# Fitting a nanobody to the surface of MoaD

The surface this nanobody covers runs from a pair of helices, across a lysine-bearing loop, to a patch mixing aromatic and acidic side chains. It belongs to bacterial MoaD, the sulfur-carrying subunit of molybdopterin synthase.

Target sequence: MTAMVHIHLVHRQHTDGNKTVEVNGDTVGRALADLIRQYPAMEKELFDKKGGLHGHIEIYLNAESAFPGELEKPVAPGDDIQIITFLAGG

Starting nanobody: EVQLVESGGGTVQPGGSLRLSCEVSGTTVDDKVMGWDRQAPGKQRELVATINIVGRTYYADSVKGRFAISRDKDKNTVYLEMNNLKPEDTAVYYCDVGLGWSLDGRRHTSWGQGTQVTVSS

Here is the predicted structure of the unmutated complex.
């Protein structure tokens, strides 16, 4: 069962330039773990050293925010997960 | 409903070892950030260790090299192996779960009742 992760432009250097990555997992947490298995550099892009999701990362599931409790949200085959990064302005 | 039950605490001499267990129900341990906190009398609760969704670990400087966090997906259980224990490690130890944003933000953080660890000379 697969879902699609949509990668924000600022992270695509870490996914070999790919805009989307197919993942397996029945929760957002498992889907992101599969993304990281495929592209290990994404771990530090998404999670801080203590293991929490960085505050500038937002996860959308089927065009709806997964906040709060992102990692536990269920994922079905054909779902879309969008990783959005808010760039801090000066 | 998420429930976390800590066990394995006790009294040991300095240099001793203990293994804490956290049995989890109502959620899964392999797709969340799992952690251990502790609170000594008169002190604020402090983060001791975490393990993230891909197995990367974090340890507070005071325990690094002596403690090891792990999890068992099949038993839905998180462990904290504590070696070379010191009197400063005396505290109530709590298991916690991080569901996404910030372990420090208190959103969706669940706590068990804790298990007492006492290291006495």

Residues are numbered sequentially along each chain, without an antibody numbering scheme. All structures here are generated by a model, and their effects on binding are computed, not measured. Each round makes replacements in the running best, initially the starting nanobody, and is compared with it.

## Contacts across the binding loops

Round 1 combines K32N in CDR1, Y58F in CDR2 and D104I in CDR3, and computed binding goes down sharply. Originally, binder K32 rests against target E72, Y58 lies along target K49 and K50, and D104 only grazes K50. The model cannot place the variant reliably, so there are no new contacts to explain the drop.

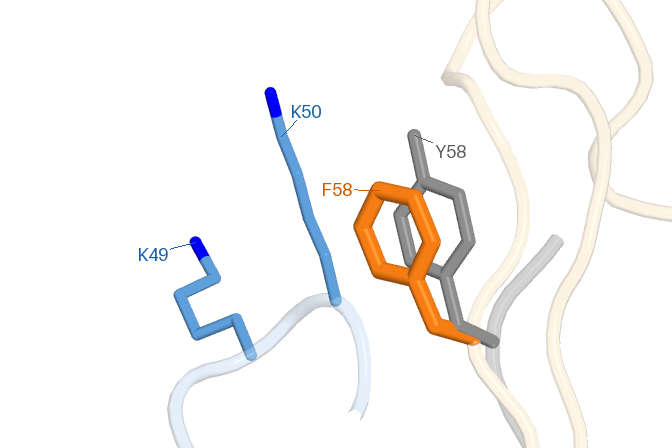
Y58F beside target K49 and K50, with the old side chain gray, the new one orange and target residues blue. Here and below, any dashes link polar atoms that lie close in one sampled model; some don't hold up in repeat predictions, and the text doesn't count them.

With L99H, R107M and H108I, all in CDR3, round 2 is predicted to bind much more weakly. Binder L99 normally touches target G69 and E72 and forms backbone hydrogen bonds with E70 and L71, while R107 and H108 cover target F67 and P68. The variant's position is uncertain, and no single replacement can be blamed.

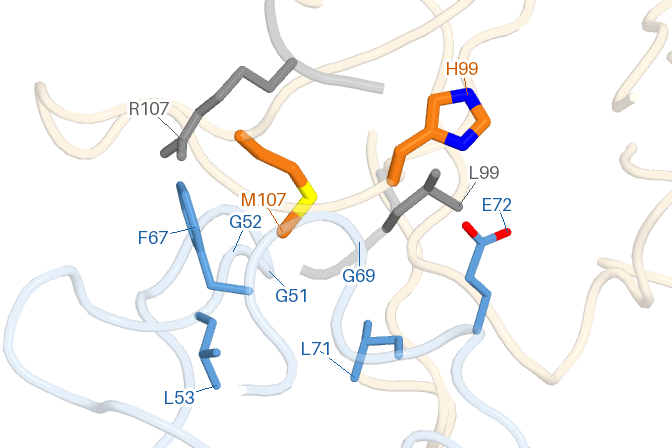
L99H and R107M, overlaid on the earlier pose, near target L53, F67, L71 and E72.

Round 3 tries L99E, D104L and H108P in the same loop and is less likely to bind, by the model. Binder E99 keeps target G69 but loses the backbone bonds and brings a negative charge near target E72, which plausibly repels it. Neither L104 nor P108 holds a lasting contact, though binder W101 picks up target G52.

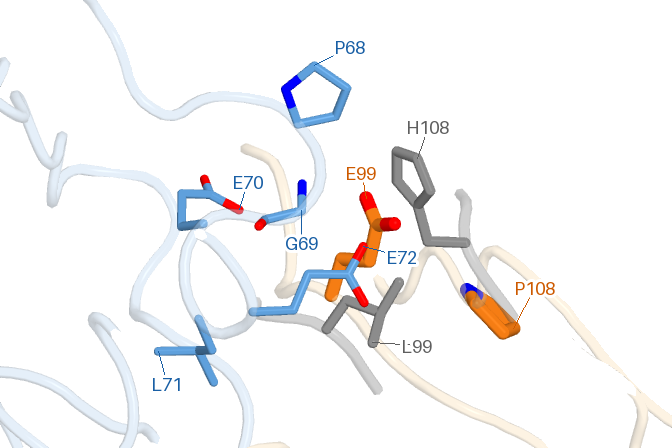
L99E and H108P near target P68 through E72.

## Around the target's E43 and E72

R56L, alone in round 4, sends computed binding far down. This CDR2 arginine forms a salt bridge with target E43 and a hydrogen bond to the backbone of target D48. Leucine can do neither, and no dependable complex emerges, suggesting that this spot needs a polar partner.

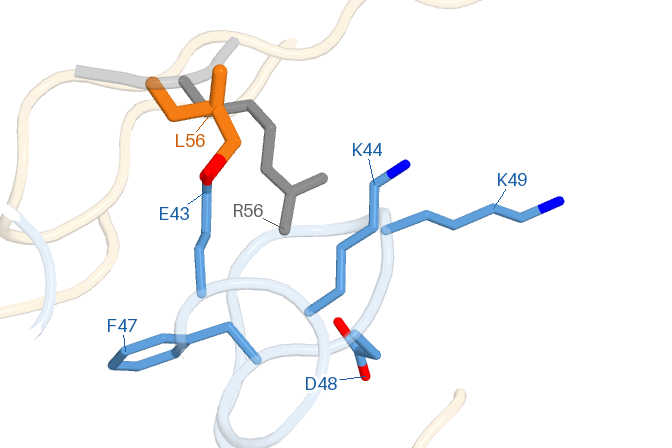
R56L near target E43, D48 and K49.

Round 5 isolates K32N, which is predicted to bind much more weakly. Asparagine is shorter than the lysine that lay against target E72 and lacks its complementary charge. That may matter in this version of the binder, but the modelled placement is too uncertain to tell.

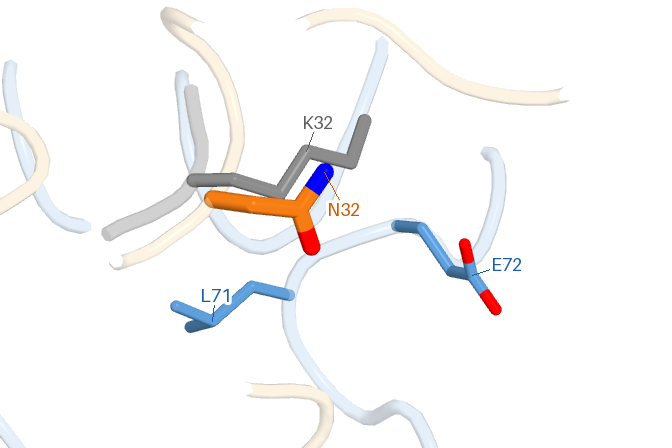
K32N beside target L71 and E72.

## The rim of the target's F67

In round 6, CDR3 takes W101N, and computed binding goes up. The tryptophan lay against target G55 and F67. Asparagine still touches F67 and adds hydrogen bonds to the backbone of target H54 and, through its own backbone, to target E70. Binder L103 also reaches F67. A small polar side chain seems to suit this exposed backbone better than a bulky ring. W101N enters the running best.

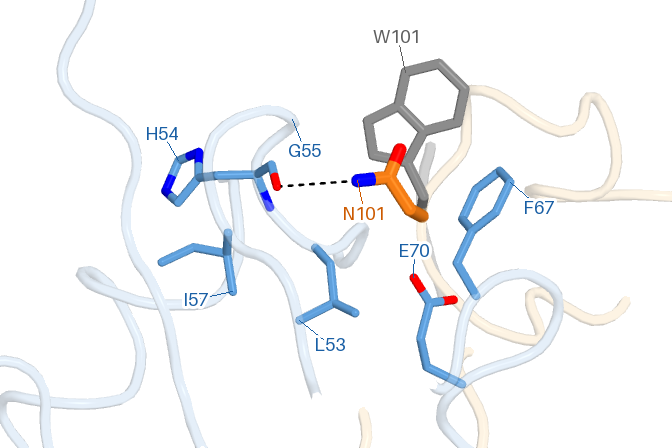
W101N among target H54, G55, F67 and E70.

## The helices and their neighboring loops

Round 7 brings together K32N, R56H and L99R, and is far less likely to bind, by the model. Binder N32 only brushes target L71, where lysine touched both L71 and E72. H56 hydrogen-bonds to target E43 but gives up the salt bridge and the bonds to the target's D48 and K49 backbone. R99 loses the backbone pairing with target E70 and L71. CDR1 also loosens around target T27, G29 and R30, so the cost may be widely spread.

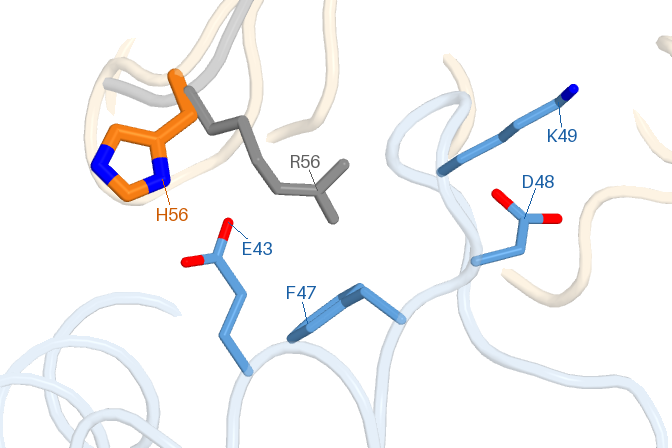
R56H near target E43, D48 and K49.

D31S, K32N and D104I make up round 8, which is predicted to bind more tightly. The binder shifts on the target. In CDR1, S31 gives up the aspartate's salt bridge to target R30 but keeps its hydrogen bond to target T27, while binder T28 and D30 settle against R30. N32 touches target L71 and hydrogen-bonds to E72. Position 104 moves from target P68 to F67, a natural partner for isoleucine.

Some CDR2 contacts go, including binder R56's bonds to the target backbone. All three replacements are carried forward, with the credit unassigned. K32N hurt on its own earlier, so its effect appears to depend on its surroundings.

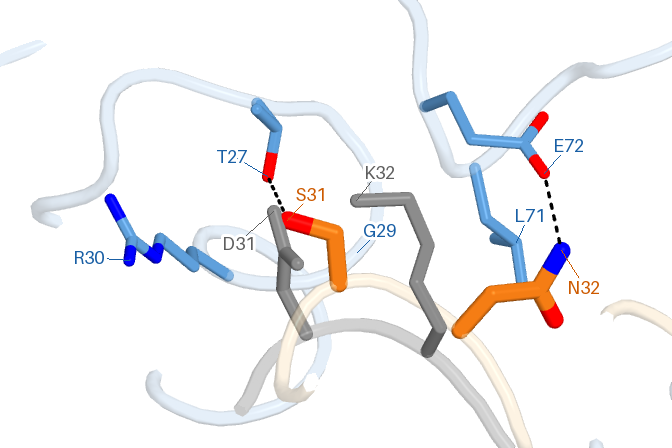
D31S and K32N near target T27, R30, L71 and E72.

Computed binding falls steeply in round 9, with D30G, T50Q, V54G and I104L. The glycines remove binder D30's salt bridge to target R30 and V54's hydrophobic contact with the helical target residues A33 and I36. The other replacements alter a hydrogen-bond partner of target K50's backbone and a contact with F67. Without a trustworthy complex, these effects cannot be separated.

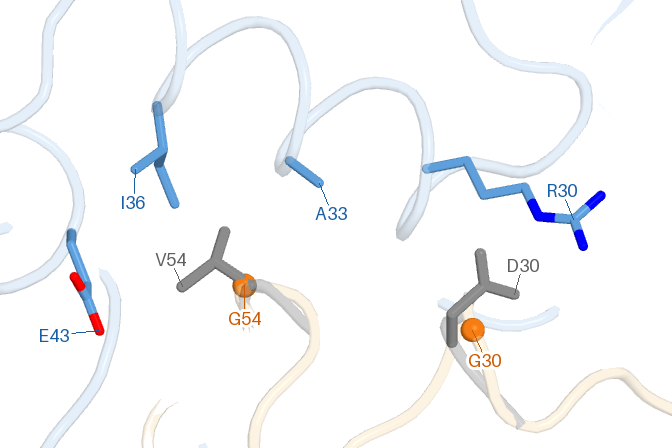
V54G and D30G, overlaid on the earlier pose, near target R30, A33 and I36.

Round 10 makes only S31A, and the design is predicted to bind much more weakly. Alanine lacks the hydroxyl, loses target T27 and leans on target R30 instead, while binder D30 no longer nestles against that arginine. New contacts from binder T28 and T50 do not compensate. Aspartate and serine both hydrogen-bond to target T27, so that bond is the likely missing piece.

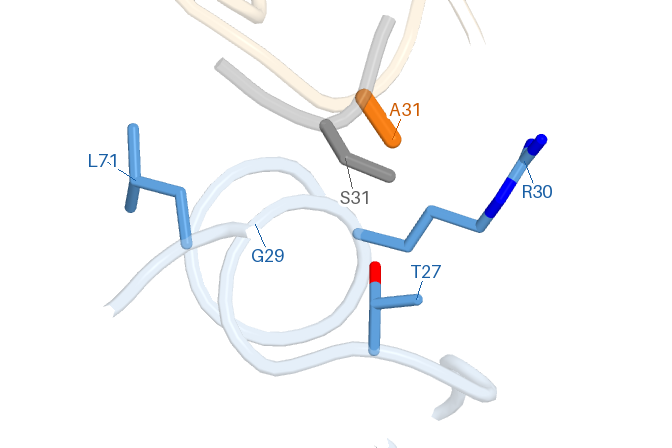
S31A near target T27, G29 and R30.

For round 11, D30E, N32Y, I104E and G105S leave the nanobody far less likely to bind, by the model. Its placement is unresolved. A bulky tyrosine may crowd the spot where binder N32 met target L71 and E72, and glutamate seems a poor substitute for isoleucine beside target F67. The longer acid facing target R30 and the serine at F67's edge cannot be judged separately.

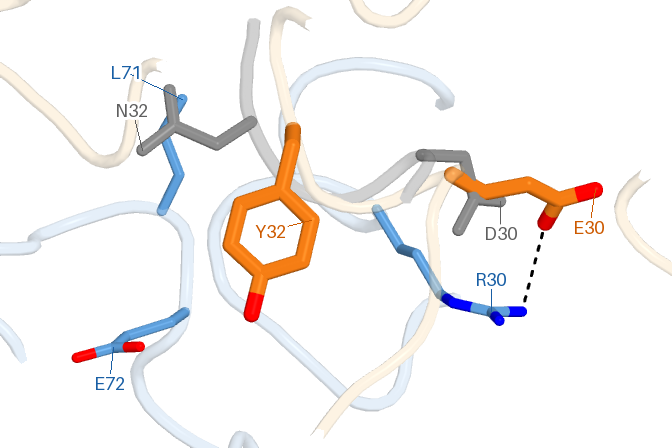
N32Y and D30E near target R30, L71 and E72.

## Along the target's L53 and L71

L99P is the sole replacement in round 12, and computed binding goes down. The leucine, by now resting against target K50, gives way to a proline that touches target E70 and L71 and forms a backbone hydrogen bond with L53. Binder I53 gains target G29, but N32 loses both L71 and E72. The rigid ring may make its contacts at CDR1's expense.

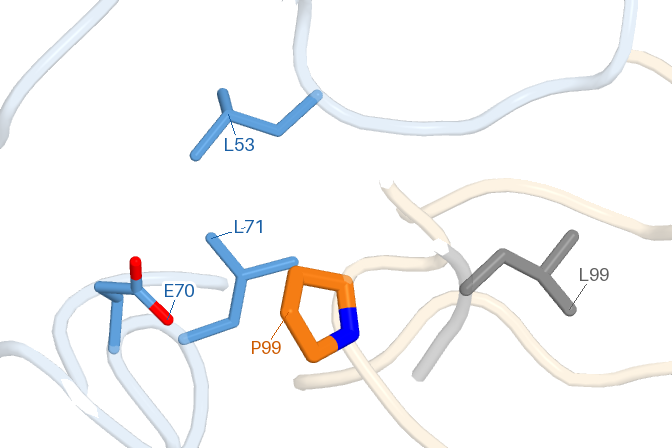
L99P near target L53, E70 and L71, with the old binder overlaid on the new pose.

Round 13, with T28D, N32H and L103I, is predicted to bind much more weakly. Binder T28 had touched target R30, and N32 had bonded to target E72. L103, in CDR3, had paired with the backbone of target G55 and reached F86. An acid near R30 looks sensible, but the model finds no convincing arrangement, leaving the cause open.

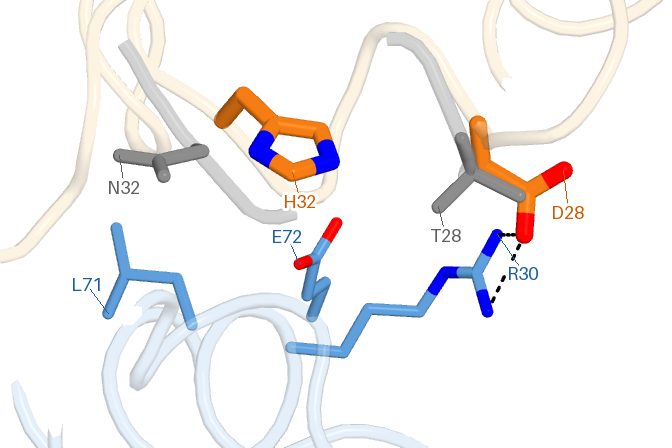
N32H and T28D near target R30, L71 and E72.

## Charges from the target's R30 to K50

D30K, Y58D and L99R in round 14 take computed binding far down. Binder position 30 now offers a positive charge to target R30, which probably repels it. Y58D removes the ring lying along target K49 and K50, and L99R puts another positive charge where leucine met K50. These remain guesses, since the variant has no reliable placement.

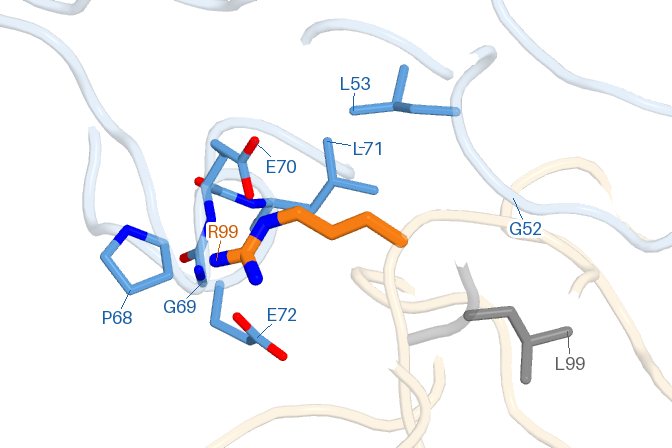
L99R, overlaid on the earlier pose, near target G52, L53, E70 and L71.

Round 15 pairs T28V and D30Q with R56K, and is much less likely to bind, by the model. Valine drops a hydroxyl near target R30, and glutamine cannot form the aspartate's salt bridge there. Lysine keeps the charge facing target E43 but offers fewer ways to hydrogen-bond. The binding geometry is again unclear.

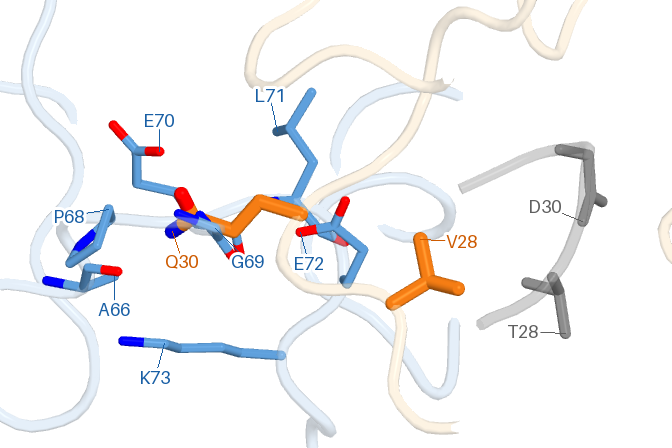
D30Q and T28V, overlaid on the earlier pose, with target A66 and P68 through K73.

With S31N, N101Q and I104L, round 16 is predicted to bind more weakly. Binder N31 keeps the bond to target T27 and adds one to target L71's backbone. Q101, like the asparagine at this stage, only skims target G55, and L104 touches target E58 as well as F67. At target R30, binder T28 gains a hydrogen bond while D30 loses close contact. The contacts do not clearly explain the decline.

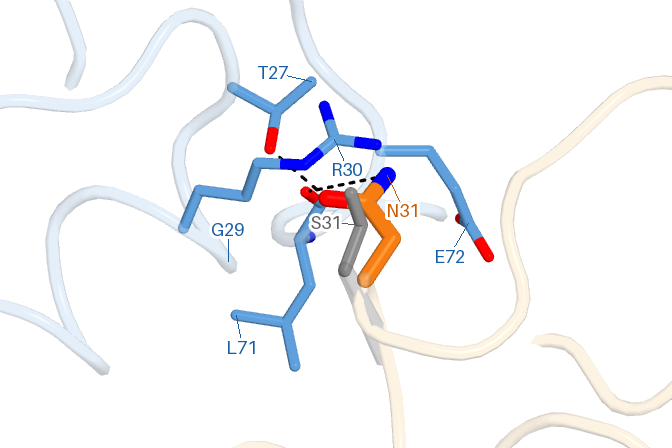
S31N near target T27, R30 and L71.

Round 17 combines R56H, Y58F, L99R and R106K, and computed binding goes up. Binder H56 trades the salt bridge with target E43 for a hydrogen bond. F58 lies along target K49 and K50 as tyrosine did, suggesting the hydroxyl is dispensable. In CDR3, R99 only brushes target K50, G52 and L53, and K106 stays at the edge of F67, while binder R107 gains a hydrogen bond to target L53's backbone. All four replacements are kept, though none is tested alone.

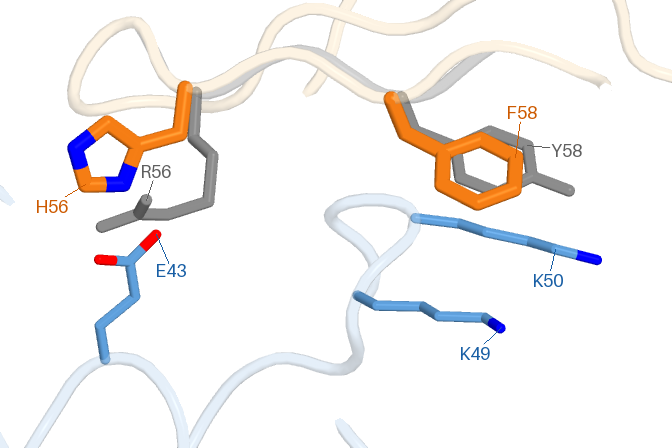
Y58F and R56H beside target E43, K49 and K50.

## The whole interface

The round 17 design is the overall best and is predicted to bind far more tightly than the start, with a confidently modelled interface. It carries D31S, K32N, R56H, Y58F, L99R, W101N, D104I and R106K.

Final nanobody: EVQLVESGGGTVQPGGSLRLSCEVSGTTVDSNVMGWDRQAPGKQRELVATINIVGHTFYADSVKGRFAISRDKDKNTVYLEMNNLKPEDTAVYYCDVGRGNSLIGKRHTSWGQGTQVTVSS

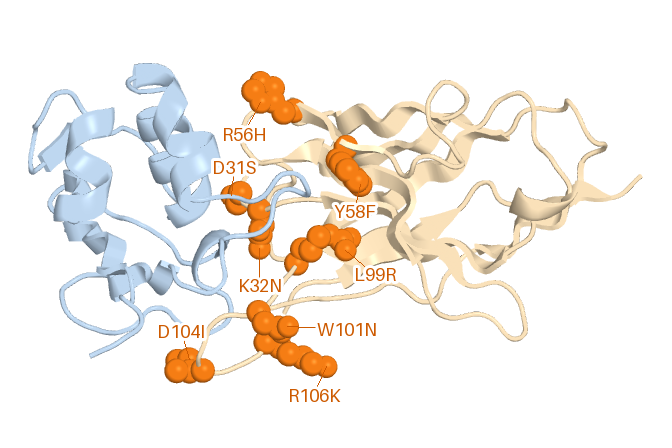
The final complex, with the target pale blue, the binder pale orange and side chains that differ from the start as orange spheres.

The predictions favor polar partners around the target's helices: an aspartate at binder 30 for target R30, a small hydrogen-bonding residue at 31 for target T27, and histidine or arginine at 56, alongside binder N52, for target E43. Asparagine at 32 suits target E72, but only in the right company.

They also favor hydrophobic cover, with binder I53 and V54 over target L32, A33, I36 and F47, an aromatic ring at 58 along target K49 and K50, and binder L103 and I104 against target F86 and F67. Asparagine is preferred to tryptophan at binder 101. In the final model, binder S102 bonds to target E58, and R107 links the target's backbone to a salt bridge with E70.

The clearest things to avoid are alanine at binder 31, leucine at 56 and proline at 99. Like charges facing target R30 or E72 also look unfavorable, though they were tested only in combinations.